Engineer: The target is a transcriptional regulator from Cupriavidus, and the site mixes hydrophobic helix surfaces with charges of both signs. How does a nanobody cover the greasy parts while satisfying the polar ones?

The target is: MKLAEYLESTKTSQAAFAKGLGVSQGLVYQWIAGKRPVSAEQCPLIERLTDGAVTCEELNDKVDWAFVRGSGDRAAV

The starting nanobody is: QVQLVESGGGLVQAGGSLKVSCAASGRDDHLFVMAWFRQAPGKEREFVSGISLNGRAHYADSVKGRFTISRDNTKNTVSLQMDSLKPEDTAVYYCAASDRFLLYDYAARNFAYWGQGTQVTVSS

The predicted pose of the binder on its target:
């Protein structure tokens, strides 16, 4: 699900989510508003912390996540 | 800012069951992890079970298969159903909560909020 949908479904404010991650509330607002993409480094963290409810693909559409997810299976990594 | 109040402790015979509950109150809107710890006399406080906001549960090896943690996010409560109780389960059981996400590090230092504890006594 999208990050905004996750926050709504869990009744989590943007401020509480920011506190839970240790980031500013303004950064979370920018993510939800589409003003700033979630960094490639934070996408896997958020996916993991939400137990897969919010995926890297839903957080950032600029990274080839299919390639990244397959890297552990490739001998040439 | 968050107050945790345990209930449901008591005396039970070995092999019996008991359910402890914890209610969170206060102005903090979100507890991303809730957990149970326990402390027997002369021992360090130890992790028993934790549950994420999404319902993912984790258990100490000593209680796996016997204890079940559950969470009601609408009531801000966490419960621990304890079955097949043994005398070694005798302890004060503490509710704990974090307003931070935790990645499998359920050490007591990572929990900001603690209840006063409820006594669980398992007689042989």
């Amino acid at each position: 699900m999208k990050l905004a949908e996750y926050l709504e479904s869990t009744k989590t404010s943007q401020a509480a989510f920011a506190k839970g991650l240790g980031v500013s509330q303004g950064l979370v607002y920018q993510w939800i508003a589409g003003k700033r993409p979630v960094s490639a480094e934070q996408c896997p963290l958020i996916e993991r912390l939400t137990d897969g409810a919010v995926t890297c693909e839903e957080l950032n559409d600029k990274v080839d996540w299919a390639f990244v997810r397959g890297s552990g299976d490739r001998a040439a990594v | 800012q968050v107050q945790l109040v345990e209930s449901g402790g008591g005396l039970v015979q070995a092999g019996g069951s008991l359910k402890v509950s914890c209610a969170a109150s206060g102005r903090d809107d979100h507890l991303f992890v809730m957990a149970w710890f326990r402390q027997a006399p002369g021992k360090e406080r130890e992790f028993v079970s934790g549950i994420s906001l999404n319902g993912r549960a984790h258990y100490a090896d000593s209680v796996k298969g016997r204890f079940t943690i559950s969470r009601d996010n609408t009531k801000n409560t966490v419960s621990l159903q304890m079955d097949s109780l043994k005398p070694e389960d005798t302890a004060v059981y503490y509710c704990a909560a974090s307003d931070r996400f935790l990645l499998y590090d359920y050490a007591a230092r990572n929990f900001a909020y603690w209840g006063q504890g409820t006594q669980v006594t398992v007689s042989s």

Analyst: All structures and binding outcomes here are computed, with nothing measured. Numbering runs sequentially along each chain, not by an antibody scheme. Initially, the binder's CDR1 lies against target Thr12, Ala16 and Gly20, and CDR2 meets target Tyr6 and Asp51. In CDR3, Phe101 covers target Phe17, Gly20, Leu21 and Leu49. Each step is compared with the reference, the best design so far.

Engineer: Would Phe32Glu in CDR1 with Asp99Asn in CDR3 give a firmer hold?

Analyst: No, the predicted hold is weaker, with no reliable pose. Phe32 covered target Thr12, Ala16 and Gly20, and Asp99 formed a salt bridge with target Lys19. Putting charge on that patch or neutralizing the bridge could each be responsible.

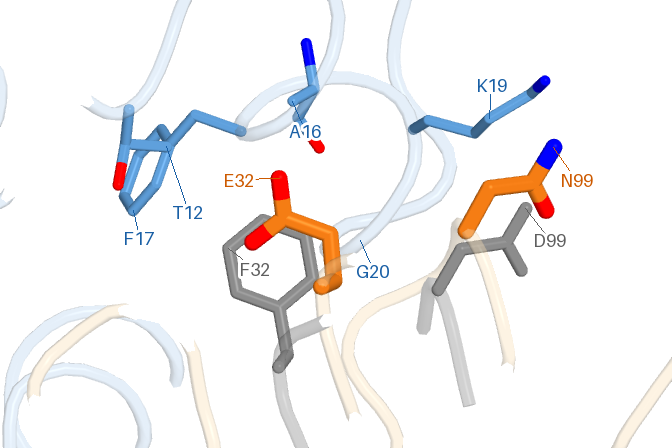
Phe32Glu and Asp99Asn near target Ala16, Lys19 and Gly20, with old side chains gray, new ones orange and target residues blue. The close-ups each come from a single predicted structure, whose polar contacts are dashed; only those that persist from model to model count as bonds in the text.

Engineer: Would you expect Phe32Ile alone to help?

Analyst: Yes, it should help, and it becomes the reference. Isoleucine keeps hydrophobic contact with target Ala16 and Gly20 but loses Thr12, while binder Arg100 stops packing against Gly20. These contacts do not explain the gain.

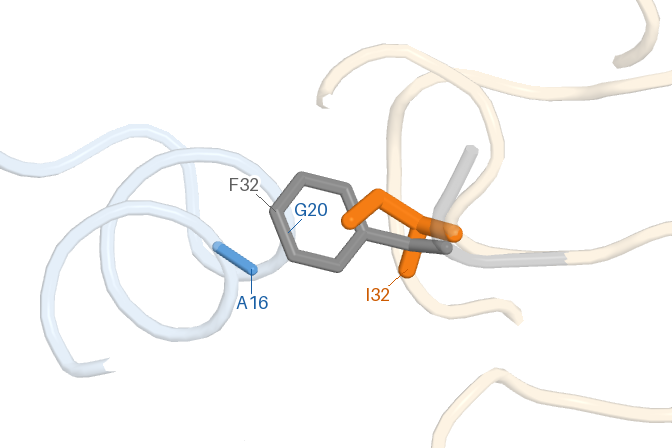
Phe32Ile beside target Ala16 and Gly20, with the old binder overlaid on the new pose.

Engineer: What do Leu53Asn in CDR2 and Arg100Gln and Tyr104Glu in CDR3 do to binding?

Analyst: Predicted binding becomes much weaker, and the pose is uncertain. Leu53 touched target Thr12, Arg100 hydrogen-bonded to the target's Lys19 backbone, and Tyr104 packed and hydrogen-bonded with target Arg48. With all three replaced, none can be singled out.

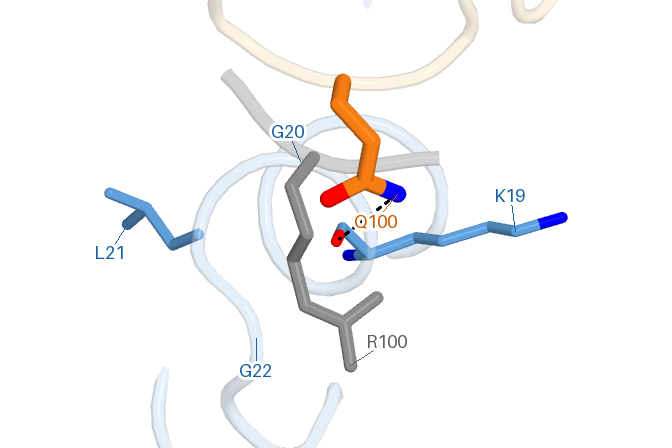
Arg100Gln near target Lys19, Gly20 and Gly22.

Engineer: Would the binder grip more firmly with Asp99Phe?

Analyst: No, far less firmly in the prediction, which finds no convincing pose. A bulky neutral ring cannot replace the salt bridge to target Lys19, suggesting that this position needs its charge, its small size or both.

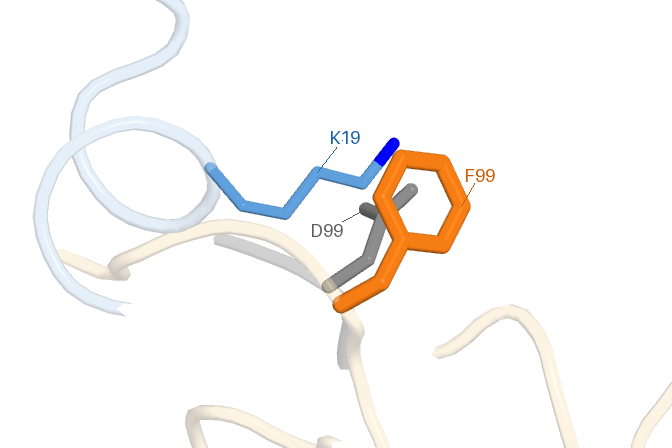
Asp99Phe beside target Lys19, with the variant overlaid on the earlier pose.

Engineer: Should Leu103Arg and Ala107Arg, both in CDR3, help engagement?

Analyst: No, they are expected to hinder it. Leu103 packed against target Arg48 and Leu49, whereas the arginine sits near Arg48's like charge, a plausible penalty in this pose. Position 107 makes no lasting contact either way, though it could act indirectly.

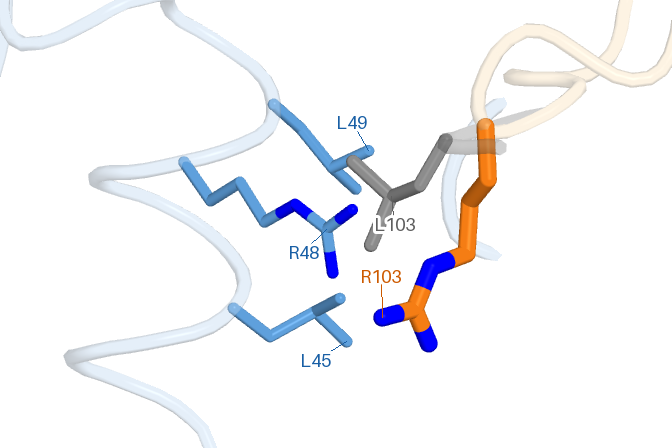
Leu103Arg near target Leu45, Arg48 and Leu49.

Engineer: What is the consequence of Arg100Thr?

Analyst: Modelled binding weakens greatly, leaving no dependable pose. Arg100 reached the backbone of target Lys19 and touched Gly22, despite Lys19's nearby positive charge. Threonine is probably too short to do the same at this helix end.

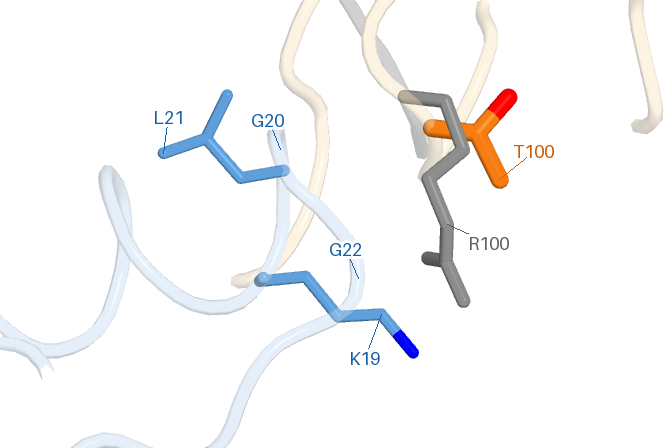
Arg100Thr near target Lys19 and Gly22, with the variant overlaid on the earlier pose.

Engineer: Would Asn54Val and Arg56Gly in CDR2 tighten the hold?

Analyst: No, the predicted hold is about the same, so the reference stays. Asn54 hydrogen-bonded to target Tyr6 and the Leu49 backbone. Valine bonds to Tyr6 through its own backbone and packs against Thr12, Phe17 and Leu49. That packing may offset the loss of Arg56's salt bridge to target Asp51.

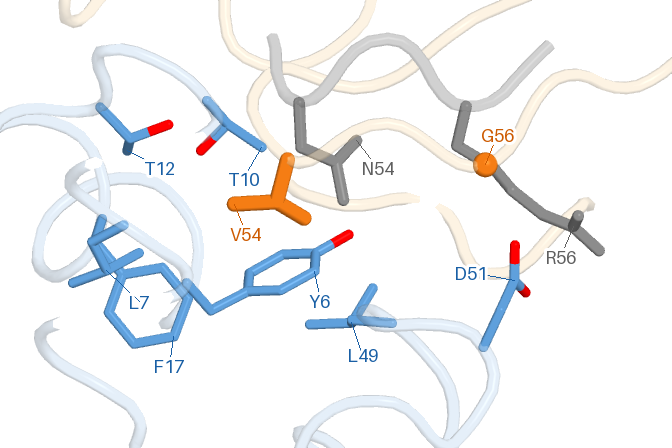
Asn54Val and Arg56Gly near target Tyr6, Phe17, Leu49 and Asp51.

Engineer: Do you expect His30Ser in CDR1 with Leu103Arg to help?

Analyst: Yes, the pair should help, and both enter the reference. His30 rested against target Lys19, while serine hydrogen-bonds to the backbone of target Thr10 and Lys11. Arg103 now packs against target Leu45 without the earlier close approach to Arg48, so its effect may depend on the accompanying change.

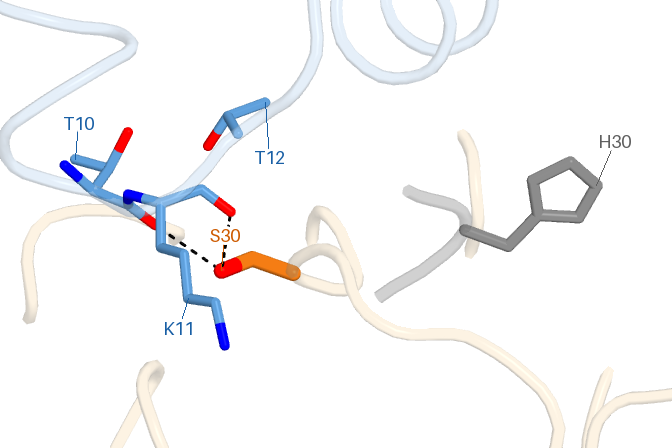
His30Ser beside target Thr10, Lys11 and Thr12, with the old binder overlaid on the new pose.

Engineer: How do Asp29Glu in CDR1, Ile32Phe and Asn54Met affect binding?

Analyst: Computed binding strengthens, and all three are kept. Position 29 trades a hydrogen bond with target Ser13 for a salt bridge to Lys19. Phe32 covers target Thr12, Ala16 and Gly20, which isoleucine by now only grazed. Met54 keeps contact with target Tyr6 and packs against Asp51 instead of hydrogen-bonding to it. Their individual contributions cannot be separated.

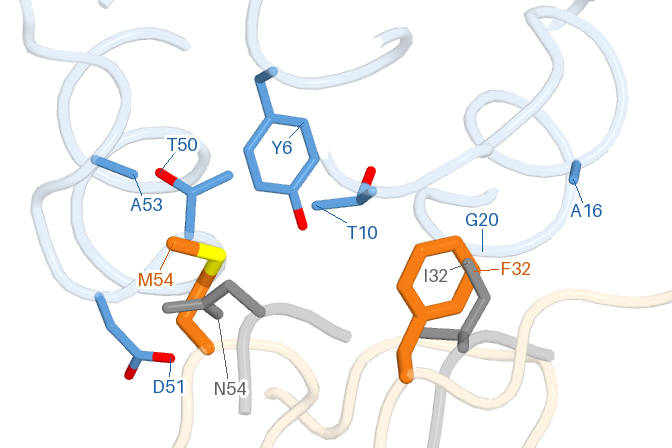
Asn54Met and Ile32Phe near target Tyr6, Ala16, Gly20 and Asp51.

Engineer: Would Asp99Ser with Arg103Leu hold the target more firmly?

Analyst: No, much less firmly, according to the prediction. Serine gives up the salt bridge to target Lys19. Leucine packs against target Arg48 and Leu49 but lacks Arg103's hydrogen bond to the Leu21 backbone. Either polar loss could matter.

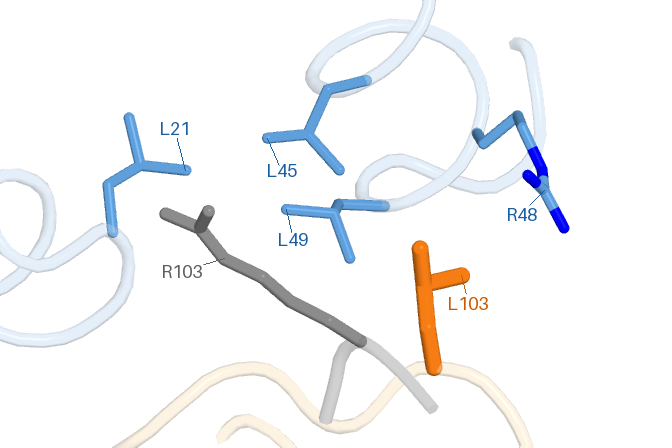
Arg103Leu among target Leu21, Leu45, Arg48 and Leu49.

Engineer: Might Asp99Tyr, Arg100Phe and Phe101Leu help engagement?

Analyst: No, they should hinder it severely, and no trustworthy pose emerges. Together they remove the bridge to target Lys19, replace the arginine lying against Gly20, and shrink the side chain covering the hydrophobic patch around Phe17. Hydrophobicity alone seems insufficient for this stretch of CDR3.

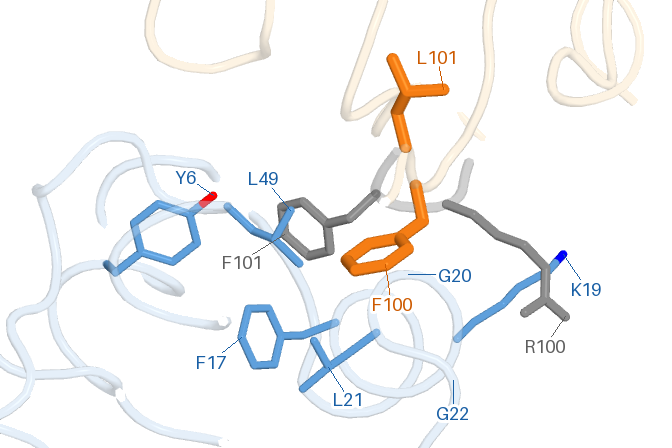
Phe101Leu and Arg100Phe near target Phe17, Gly20 and Leu49, with the variant overlaid on the earlier pose.

Engineer: What follows from Leu53Val, Met54Asn and Arg103Leu?

Analyst: Predicted binding becomes much weaker. Valine loses Leu53's contact with target Thr10, and asparagine leaves target Tyr6 and Asp51 for the Arg48 backbone. Leu103 retains only target Leu45. Binder Ser52 and Arg56 also lose contacts with Asp51, suggesting that CDR2 has slipped.

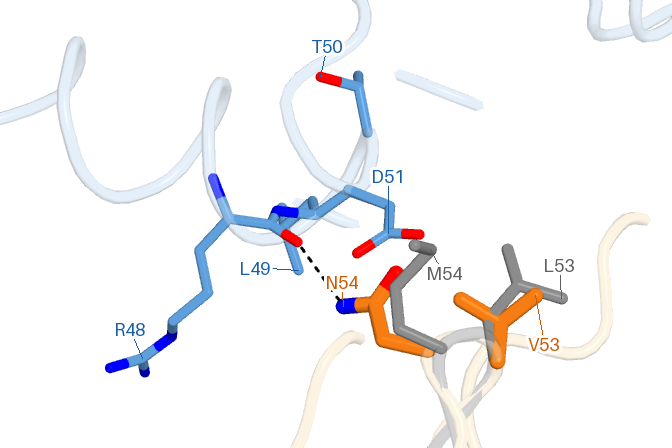
Met54Asn and Leu53Val near target Arg48 and Asp51, with the old binder overlaid on the new pose.

Engineer: Would Arg103Gly by itself make the grip firmer?

Analyst: No, the modelled grip is weaker. Glycine only brushes target Leu49, losing the Leu45 packing and the Leu21 backbone bond. Arginine probably suits this spot because it combines a long, greasy stem with a hydrogen-bonding tip.

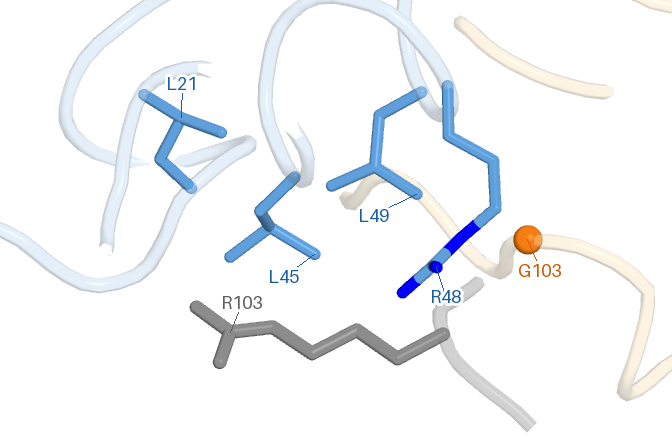
Arg103Gly near target Leu21, Leu45 and Leu49.

Engineer: Should Ser30Lys, Ser52Thr in CDR2 and Asp105Gly in CDR3 help?

Analyst: Yes, they are expected to help, and this becomes the reference. Ser30 had come to hydrogen-bond with target Thr12; lysine packs against it and bonds to the Thr10 and Lys11 backbone. Thr52 keeps serine's hydrogen bond to target Asp51 and adds packing. Position 105 has no stable contact before or after, and no single change can take the credit.

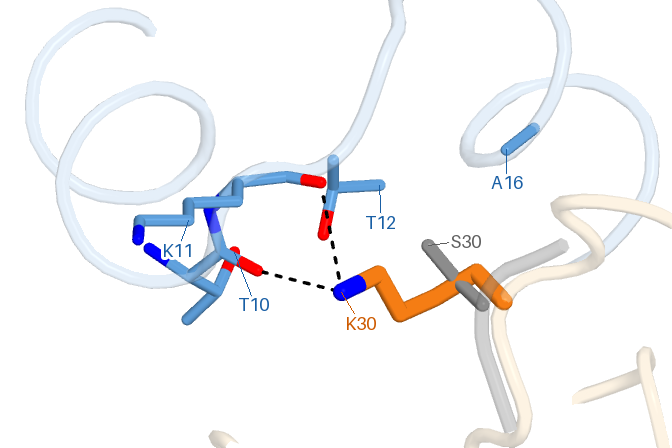
Ser30Lys beside target Thr10, Lys11 and Thr12.

Engineer: What effect do Glu29Asp, Met54Asp and Gly105Pro have?

Analyst: Computed binding falls sharply. Asp29 keeps the bridge to target Lys19, and Pro105 stays clear of the target. Asp54, however, replaces methionine's packing against target Tyr6, Asp51 and Ala53 with a negative charge beside Asp51. Repulsion is a likely contributor, and binder Thr52 loses Asp51 too.

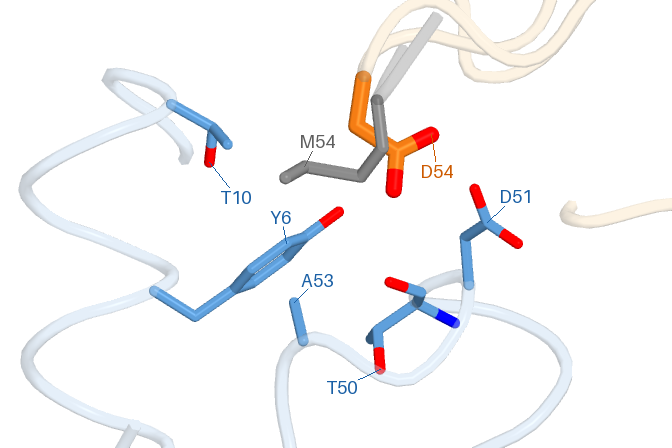
Met54Asp near target Tyr6, Asp51 and Ala53.

Engineer: Would Glu29Asp, Met54Asn and Arg103Leu give a firmer hold?

Analyst: No, the predicted hold is far weaker. The bridge to target Lys19 survives, and Asn54 gains hydrogen bonds to target Tyr6, Asp51 and the Thr50 backbone while losing Ala53. Leu103 packs well but loses the target's Leu21 backbone bond. The contacts do not fully explain so large a drop.

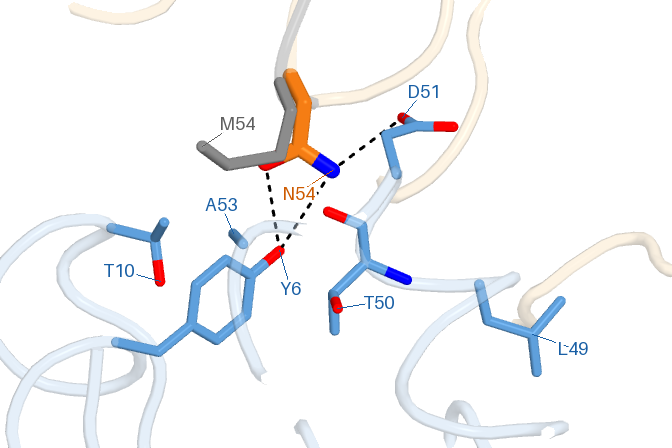
Met54Asn near target Tyr6, Thr50, Asp51 and Ala53.

Engineer: Which design is best overall?

Analyst: The one from the Ser30Lys, Ser52Thr and Asp105Gly step. It is predicted to bind far better than the start, with a confidently modelled interface. Its net changes are Asp29Glu, His30Lys, Ser52Thr, Asn54Met, Leu103Arg and Asp105Gly.

Its sequence is: QVQLVESGGGLVQAGGSLKVSCAASGRDEKLFVMAWFRQAPGKEREFVSGITLMGRAHYADSVKGRFTISRDNTKNTVSLQMDSLKPEDTAVYYCAASDRFLRYGYAARNFAYWGQGTQVTVSS

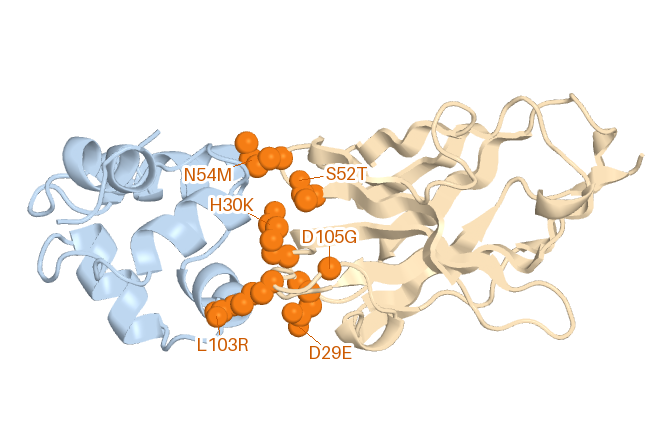
The final complex, with the target pale blue, the binder pale orange and side chains differing from the start as orange spheres.

Engineer: So what does this target want from a binder?

Analyst: The predictions favor a CDR3 with Asp99 pairing with target Lys19, and long arginines at 100 and 103 reaching the target backbone. Single changes support all three. Phe101 covers the hydrophobic patch, though it is never changed alone.

In CDR1, they favor a hydrophobic residue at 32 over target Ala16 and Gly20. With evidence only from combined changes, they also favor an acid at 29, a hydrogen-bond donor at 30, and Thr52, Leu53 and Met54 in CDR2 around target Tyr6, Thr10 and Asp51.

They argue against removing the charge at 99, shortening 100 or 103, and placing an acid at 32 or beside target Asp51.